# A nanobody against a putative quinol monooxygenase

The target is a putative quinol monooxygenase from Sphingorhabdus sp.

Target sequence: MVMIALMIIVMGHIRVRPEDTELFRRRLSDHAATVRGFDGCLHYAIAADMEDAGLWWISERWRDRETQGAHMAGDHMARFNMMMKHVKITEARIESFETDQPGQWLIRT

Starting nanobody, numbered sequentially along the chain: QVQLVESGGGLVQPGRSLRLSCAASGYTLYPFIMAWYRQAPGKQRELVASIASNGDAEYADSVKGRFTISRDNGKNTVYLQMNSLKPEDTAVYYCNVINSDYWGQGTQVTVSS

Co-folded model of the target and the binder:
Amino acid sequence: MVMIALMIIVMGHIRVRPEDTELFRRRLSDHAATVRGFDGCLHYAIAADMEDAGLWWISERWRDRETQGAHMAGDHMARFNMMMKHVKITEARIESFETDQPGQWLIRT
Amino acid sequence: QVQLVESGGGLVQPGRSLRLSCAASGYTLYPFIMAWYRQAPGKQRELVASIASNGDAEYADSVKGRFTISRDNGKNTVYLQMNSLKPEDTAVYYCNVINSDYWGQGTQVTVSS
């Protein structure tokens, strides 16, 4: 019997003070490069909004809750937390969802 | 918007314990340092404890050994276990995302004989 694990989708946005935008970008770029190398990280992307300075969009896909949880509990996250103490977050909305395989295009394994 | 809701406050005698909770409604925890602050009447708000996403915690000297901060990222919740409560711990307790404007409404803790 084949069990299909639920993927974790993370979507959201973060707004920073305009004067913190470059520091935020650098911190996040370094962090994202590290996260993309983690077991279970299927997608990790952060994008600046094309028209709204300071607004950043977040999308992530994780193989399962276990790998996403290990990421969240990792020392790399604590280091990122400490570096982000110097960035003022003025708005944030970040959500996660559990889902099965996307759509009818998926091949069952 | 992040919405933070504190609970677990109350009136207790000295030496007793309380456990405060802070739930982030509708959101996966953003990977920030979470904190508990308190403010007694007529005093400035002070940091009580903070916790990073990996569970590393820091404490104000006045509460070390008595209070424990913890977090459950799966439930989007941060806790403050307060043991050996003293009258000096009487305050409104707030949770906060460090370096943000996101604060809870606060929960009252009163320690009185």

All structures and changes in binding described here are computed predictions, not laboratory measurements.

## Asp101 to Arg and Tyr102 to Ile

Against the running best, here the starting nanobody, this CDR3 mutant loses on predicted affinity. Asp101 originally forms a salt bridge with target Lys88, while Tyr102 rests on target Glu91 and hydrogen-bonds to the backbone of Ala92. The mutant cannot be placed reliably. Arginine may repel the lysine, but that effect cannot be separated from the loss of the tyrosine.

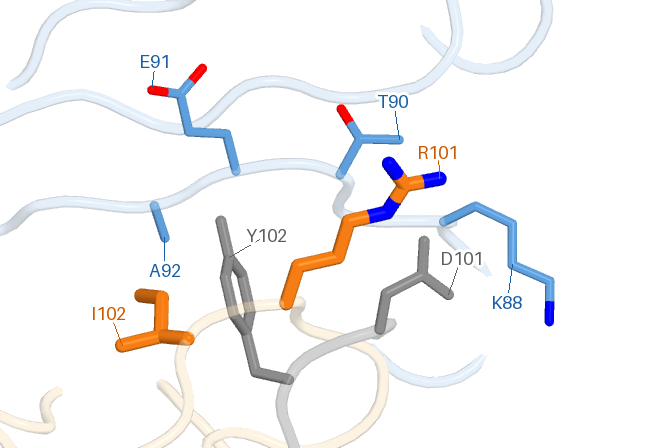
Asp101 to Arg and Tyr102 to Ile near target Lys88, Glu91 and Ala92, with old side chains gray, new ones orange and target residues blue. The close-ups each come from a single predicted structure, whose polar contacts are dashed; the text goes by what most predictions agree on, which may be fewer bonds.

## Tyr30 to Ala

In the prediction, Tyr30 to Ala renders the binder less sticky toward the target. This CDR1 tyrosine only grazes target Ile94, yet without it no dependable pose emerges. So light a contact does not explain the loss; the ring may help shape its loop.

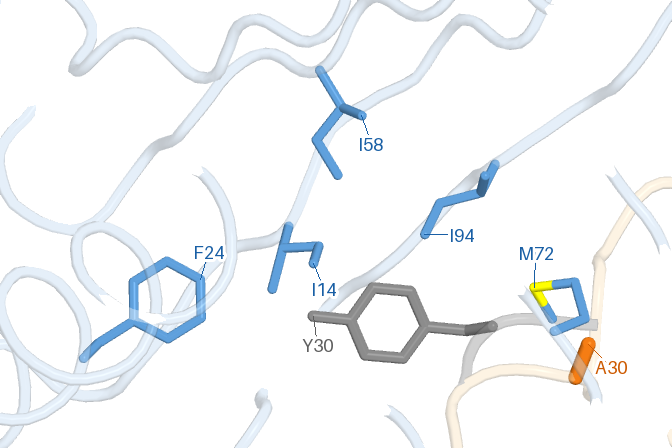
Tyr30 to Ala, laid onto the earlier pose, near target Met72 and Ile94.

## Ser100 to Val and Tyr102 to Arg

These CDR3 substitutions leave the nanobody a weaker predicted binder, with an uncertain pose. Ser100 only brushes target Lys88 and Ile89, whereas Tyr102 engages target Glu91 and Ala92. Removing the tyrosine is again a possible cause, and again it is not isolated.

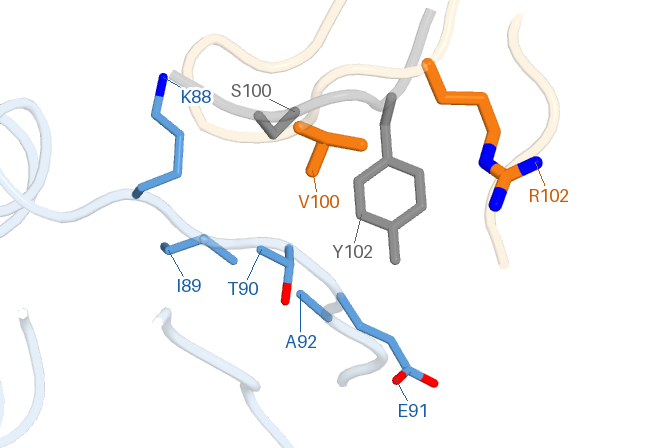
Ser100 to Val and Tyr102 to Arg beside target Lys88 through Ala92.

## Leu29 to Phe, Phe32 to Asn and Ser53 to Phe

If we introduce these substitutions, we can expect looser binding. In CDR1, Leu29 has no consistent partner, while Phe32 lies against target Ile89. In CDR2, Ser53 hydrogen-bonds to target Asn81 and the Met72 backbone. The new contacts are unresolved, but making a hydrophobic contact polar and crowding a small polar site are both plausible costs.

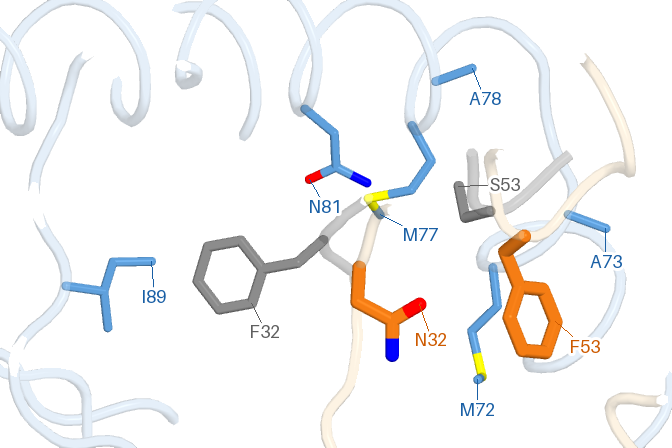
Phe32 to Asn and Ser53 to Phe near target Met72, Asn81 and Ile89.

## Tyr30 to Met and Pro31 to Leu

Against the running best, this CDR1 mutant roughly ties on predicted affinity. Met30 meets target Met72, and Leu31 exchanges proline's contact with target Met77 for Met72 and Ile94. Binder Phe32, Asn99 and Ser100 gain packing, while Tyr27 stops packing against target Arg93. The rearrangement brings no clear benefit, so the starting nanobody stays.

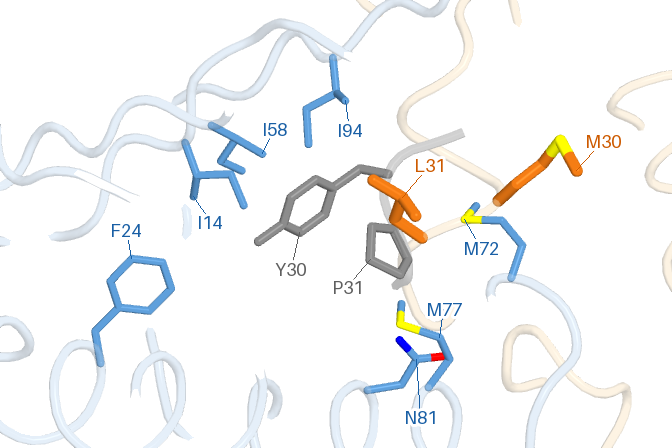
Tyr30 to Met and Pro31 to Leu among target Met72, Met77 and Ile94.

## Pro31 to Phe

As modelled, Pro31 to Phe renders the binder far stickier toward the target. Where proline rests on target Met77, the phenyl ring reaches Ile58 and Ile94 on the target's strands and Phe80 on a helix. The backbone hydrogen bond to target Asn81 survives, and neighboring Phe32 gains a contact with target Ile14. The ring appears to fill a hydrophobic recess deeper than proline or leucine reaches. This mutant becomes the running best.

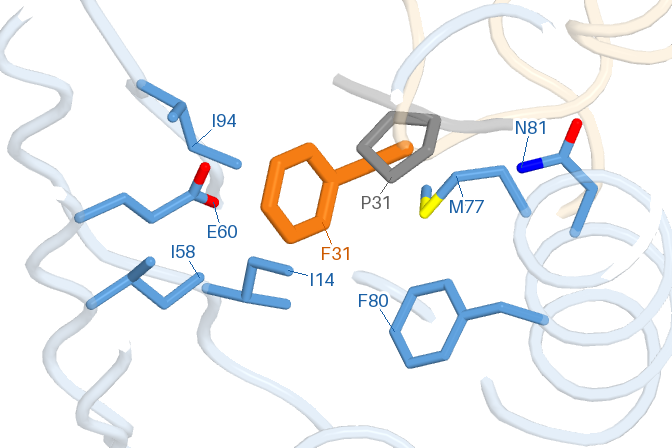
Pro31 to Phe among target Ile58, Met77, Phe80 and Ile94.

## Phe31 to Pro, Ile33 to Leu and Ile98 to Met

These substitutions leave the nanobody a weaker predicted binder. Proline touches target Met72 but gives up Ile58, Phe80 and Ile94, and binder Tyr30 loses the contacts it now makes with target Glu60, Met77 and Asn81. Leu33 keeps isoleucine's partners, and Met98 in CDR3 loses only faint contacts, so removal of the ring is the likeliest cause.

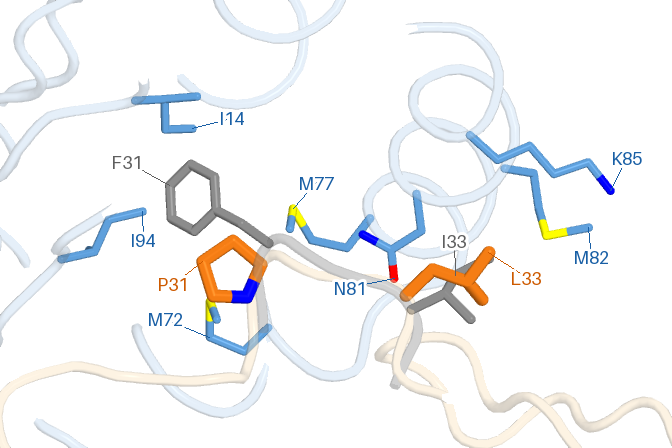
Phe31 to Pro and Ile33 to Leu near target Met72, Asn81, Lys85 and Ile94.

## Tyr27 to Leu and Ser53 to Pro

If we introduce this pair, we can expect much looser binding. Leu27 only skims target Arg93, on which the tyrosine rests. Pro53 still touches target Met72 and Asn81 but, lacking both a hydroxyl and a backbone NH, makes none of serine's hydrogen bonds. Binder Tyr30 also loses contacts, and a new salt bridge from binder Glu58 to target Lys85 does not compensate.

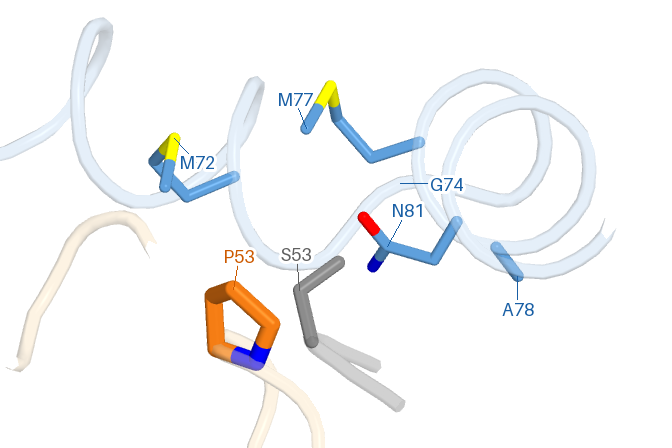
Ser53 to Pro beside target Met72, Ala78 and Asn81.

## Gly26 to Phe and Tyr27 to Leu

Against the running best, this CDR1 mutant wins on predicted affinity by a wide margin. Glycine makes little contact, whereas Phe26 lies across target Arg93 and Glu95. Leu27 adds target Ala92 and Ile94 to tyrosine's contact with Arg93. Both new residues form backbone hydrogen bonds with target Ile94, suggesting closer pairing of loop and strand, and both are carried forward. Leu27's presence here points to Pro53 as the likelier problem in the preceding mutant.

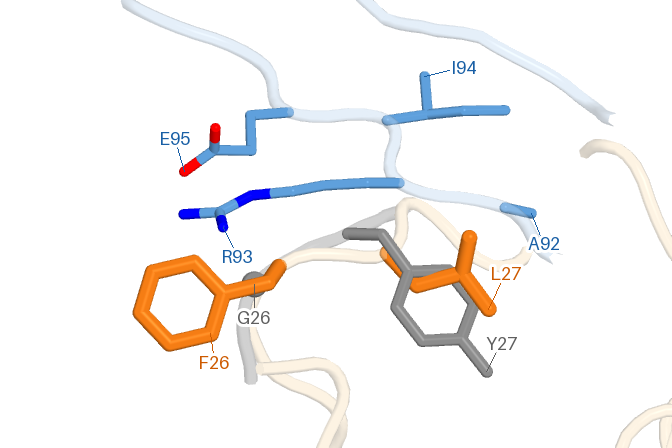
Gly26 to Phe and Tyr27 to Leu along target Ala92 through Glu95.

## Phe26 to Ile, Tyr30 to Leu and Asn99 to Asp

In the prediction, these substitutions render the binder far less sticky, with no trustworthy pose. They remove the Phe26 ring from the target strand and the Tyr30 ring from target Met72 and Met77. In CDR3, Asn99 hydrogen-bonds to the backbone of target Lys85 and Val87, and aspartate lacks its side-chain donor. Any of these losses could matter.

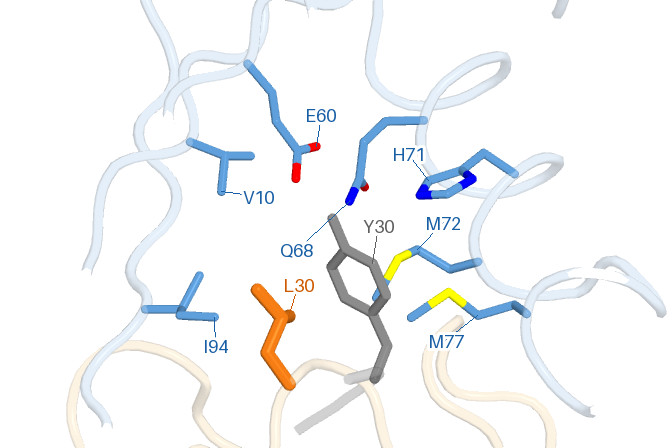
Tyr30 to Leu near target Glu60, Met72 and Met77.

## Ser53 to Glu and Ser100 to Arg

This pair leaves the nanobody a much weaker predicted binder, whose position on the target is unclear. Both serines give way to long, charged side chains. Ser100 hardly engages the target, so suspicion falls more on position 53, where glutamate may disrupt the hydrogen bonds to target Met72 and Asn81.

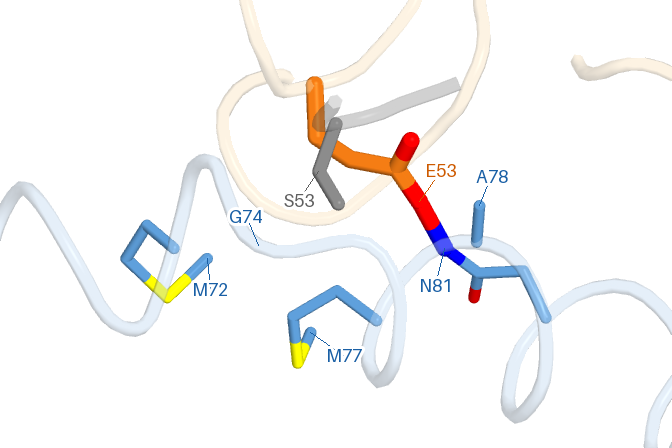
Ser53 to Glu beside target Met72, Ala78 and Asn81.

## Leu27 to Val and Thr28 to Ile

If we introduce these CDR1 substitutions, we can expect looser binding. Leu27 covers target Ala92, Arg93 and Ile94, while the shorter valine scarcely reaches the strand. Ile28 keeps threonine's contacts and adds target Ser96, but framework Asn73 of the binder loses its hydrogen bond to target Met72. The lost contacts appear to outweigh the added one.

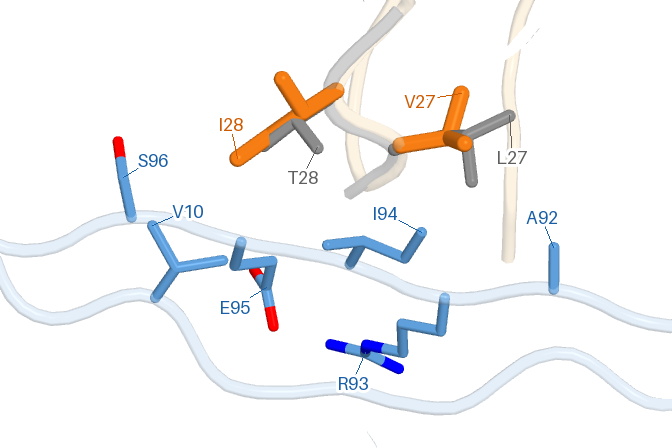
Leu27 to Val and Thr28 to Ile along target Ala92 through Ser96.

## Asp101 to Glu and Tyr102 to Asp

Against the running best, this CDR3 mutant loses on predicted affinity. Neither new residue holds a lasting contact, so the salt bridge to target Lys88 and the hydrogen bond to Ala92 disappear. Binder Asn99 also loses its bond to target Val87, and packing shifts elsewhere. Keeping the negative charge at position 101 does not preserve the bridge, at least beside Asp102.

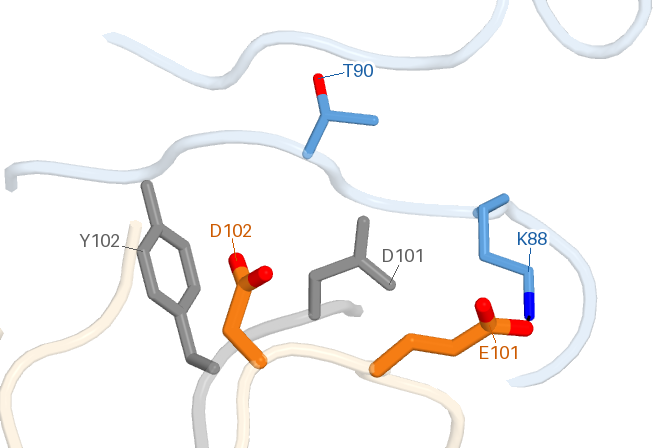
Asp101 to Glu and Tyr102 to Asp near target Lys88 and Thr90, with the old binder laid onto the new pose.

## Leu27 to Phe, Phe32 to Val and Asn99 to Trp

As modelled, these substitutions render the binder far less sticky, and no convincing complex forms. Valine is probably too short to replace Phe32 against target Ile14, Ile89 and Ile94. Bulky tryptophan is unlikely to reproduce Asn99's bonds to the target backbone, and Phe27 may disturb leucine's fit on the strand. Their separate shares are unknown.

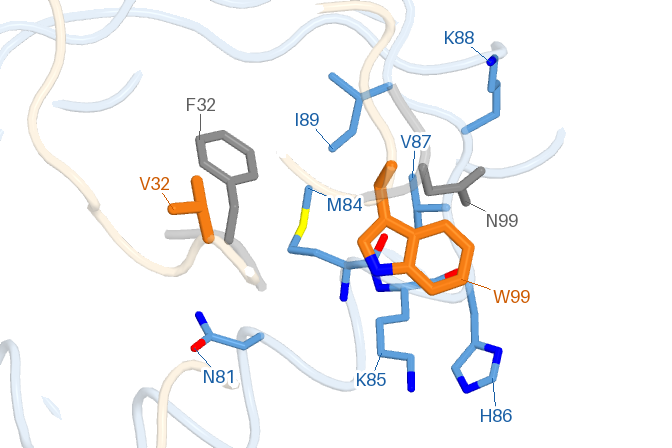
Phe32 to Val and Asn99 to Trp, laid onto the earlier pose, near target Lys85, Val87 and Ile89.

## Phe26 to Tyr, Tyr30 to Phe and Ala52 to His

These substitutions leave the nanobody a much weaker predicted binder, without a reliable pose. Position 26 gains a hydroxyl, and position 30 loses the one suited to bonding with target Glu60. In CDR2, a polar ring replaces the methyl group that touches target Ala78. Histidine may fit poorly against that helix, but the contacts do not settle the cause.

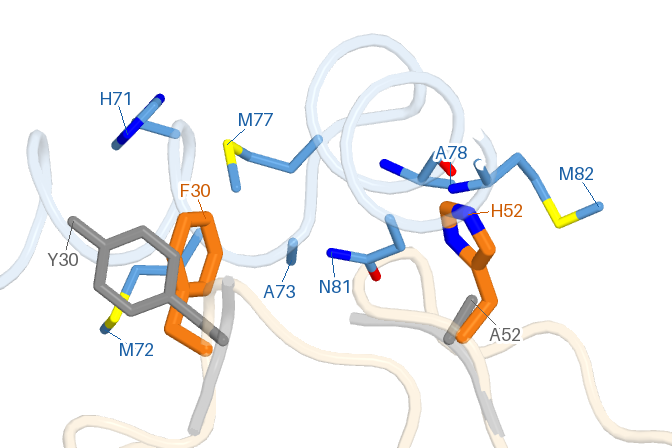
Tyr30 to Phe and Ala52 to His, laid onto the earlier pose, near target Met72, Met77 and Ala78.

## Ile33 to Thr

If we introduce Ile33 to Thr, we can expect much looser binding. This CDR1 isoleucine leans on target Asn81 and Lys85, one helical turn apart, and the mutant cannot be positioned with confidence. Threonine is similarly branched but shorter and more polar. The site therefore seems to need hydrocarbon bulk, which can lie along the long aliphatic part of a lysine.

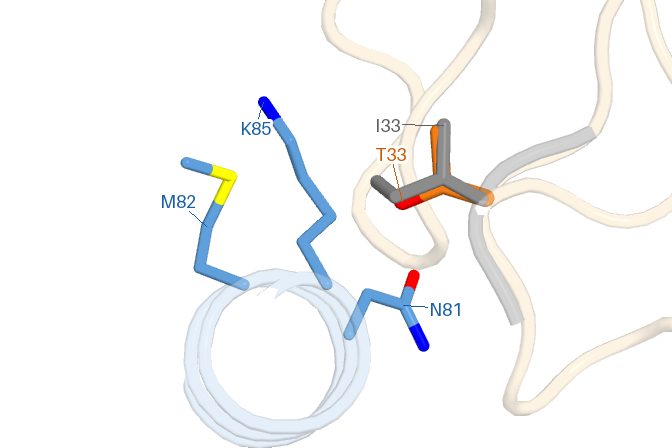
Ile33 to Thr, laid onto the earlier pose, beside target Asn81, Met82 and Lys85.

## Thr28 to Ala, Ile33 to Leu and Ala52 to Leu

Against the running best, this mutant wins on predicted affinity. Ala28 lets go of target Glu95 but keeps its backbone bond to Ile94. Leu33 retains target Lys85, while Leu52 extends beyond target Ala78 to Asn81 and Met82. Elsewhere, binder Phe32 gains target Met84, Leu27 loses its packing on target Ile94, and Tyr30 its bond to target Glu60. Broader coverage of the helix by Leu52 is a plausible source of the gain, though no mutant isolates it. All three substitutions are kept.

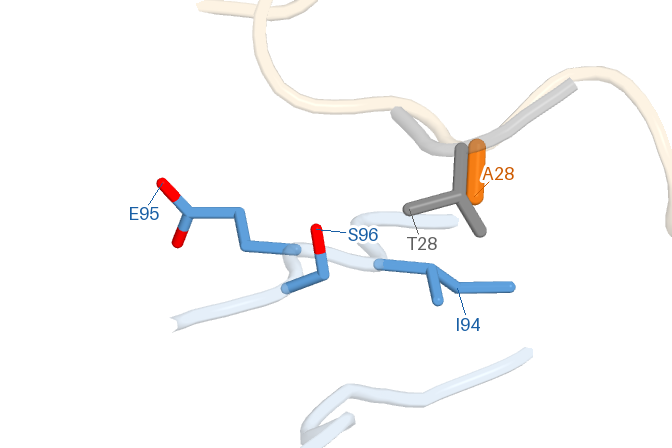
Thr28 to Ala beside target Ile94, Glu95 and Ser96.

## The resulting nanobody

The best design overall carries Gly26 to Phe, Tyr27 to Leu, Thr28 to Ala, Pro31 to Phe, Ile33 to Leu and Ala52 to Leu. Its interface is confidently modelled, and it is predicted to bind far more tightly than the starting nanobody.

Final sequence: QVQLVESGGGLVQPGRSLRLSCAASFLALYFFLMAWYRQAPGKQRELVASILSNGDAEYADSVKGRFTISRDNGKNTVYLQMNSLKPEDTAVYYCNVINSDYWGQGTQVTVSS

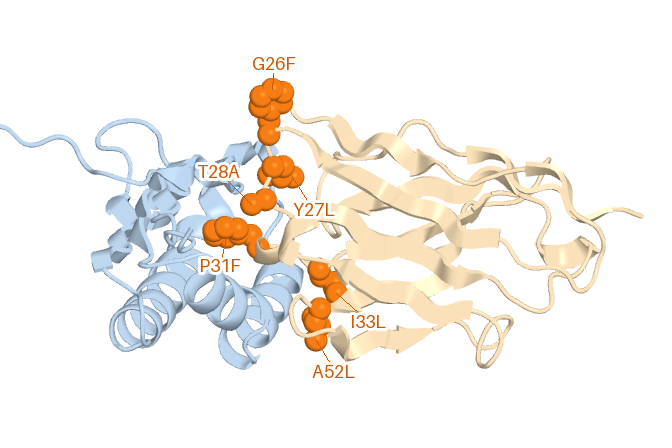
The whole final complex, with the target pale blue, the binder pale orange and side chains that differ from the start as orange spheres.

## What this target wants from a binder

The predictions favor a hydrophobic CDR1. The clearest case is phenylalanine at binder position 31, reaching target Ile58, Phe80 and Ile94, flanked by the rings of Tyr30 and Phe32. Phe26 and Leu27 together cover the target strand around Arg93, while position 28 bonds through its backbone and can be small. Against the helix bearing target Asn81, the favored arrangement is isoleucine or leucine at 33, leucine at 52 and a small, hydrogen-bonding serine at 53.

In CDR3, the predictions favor keeping the polar contacts: Asn99 and Tyr102 with the target backbone, and Asp101 with target Lys88.

They disfavor alanine at binder position 30 and threonine at 33, each tested alone. On the less direct evidence of combined substitutions, they also disfavor smaller side chains in place of Leu27 or Phe32, proline or a bulky or charged residue at 53, and replacement of Asn99, Asp101 or Tyr102.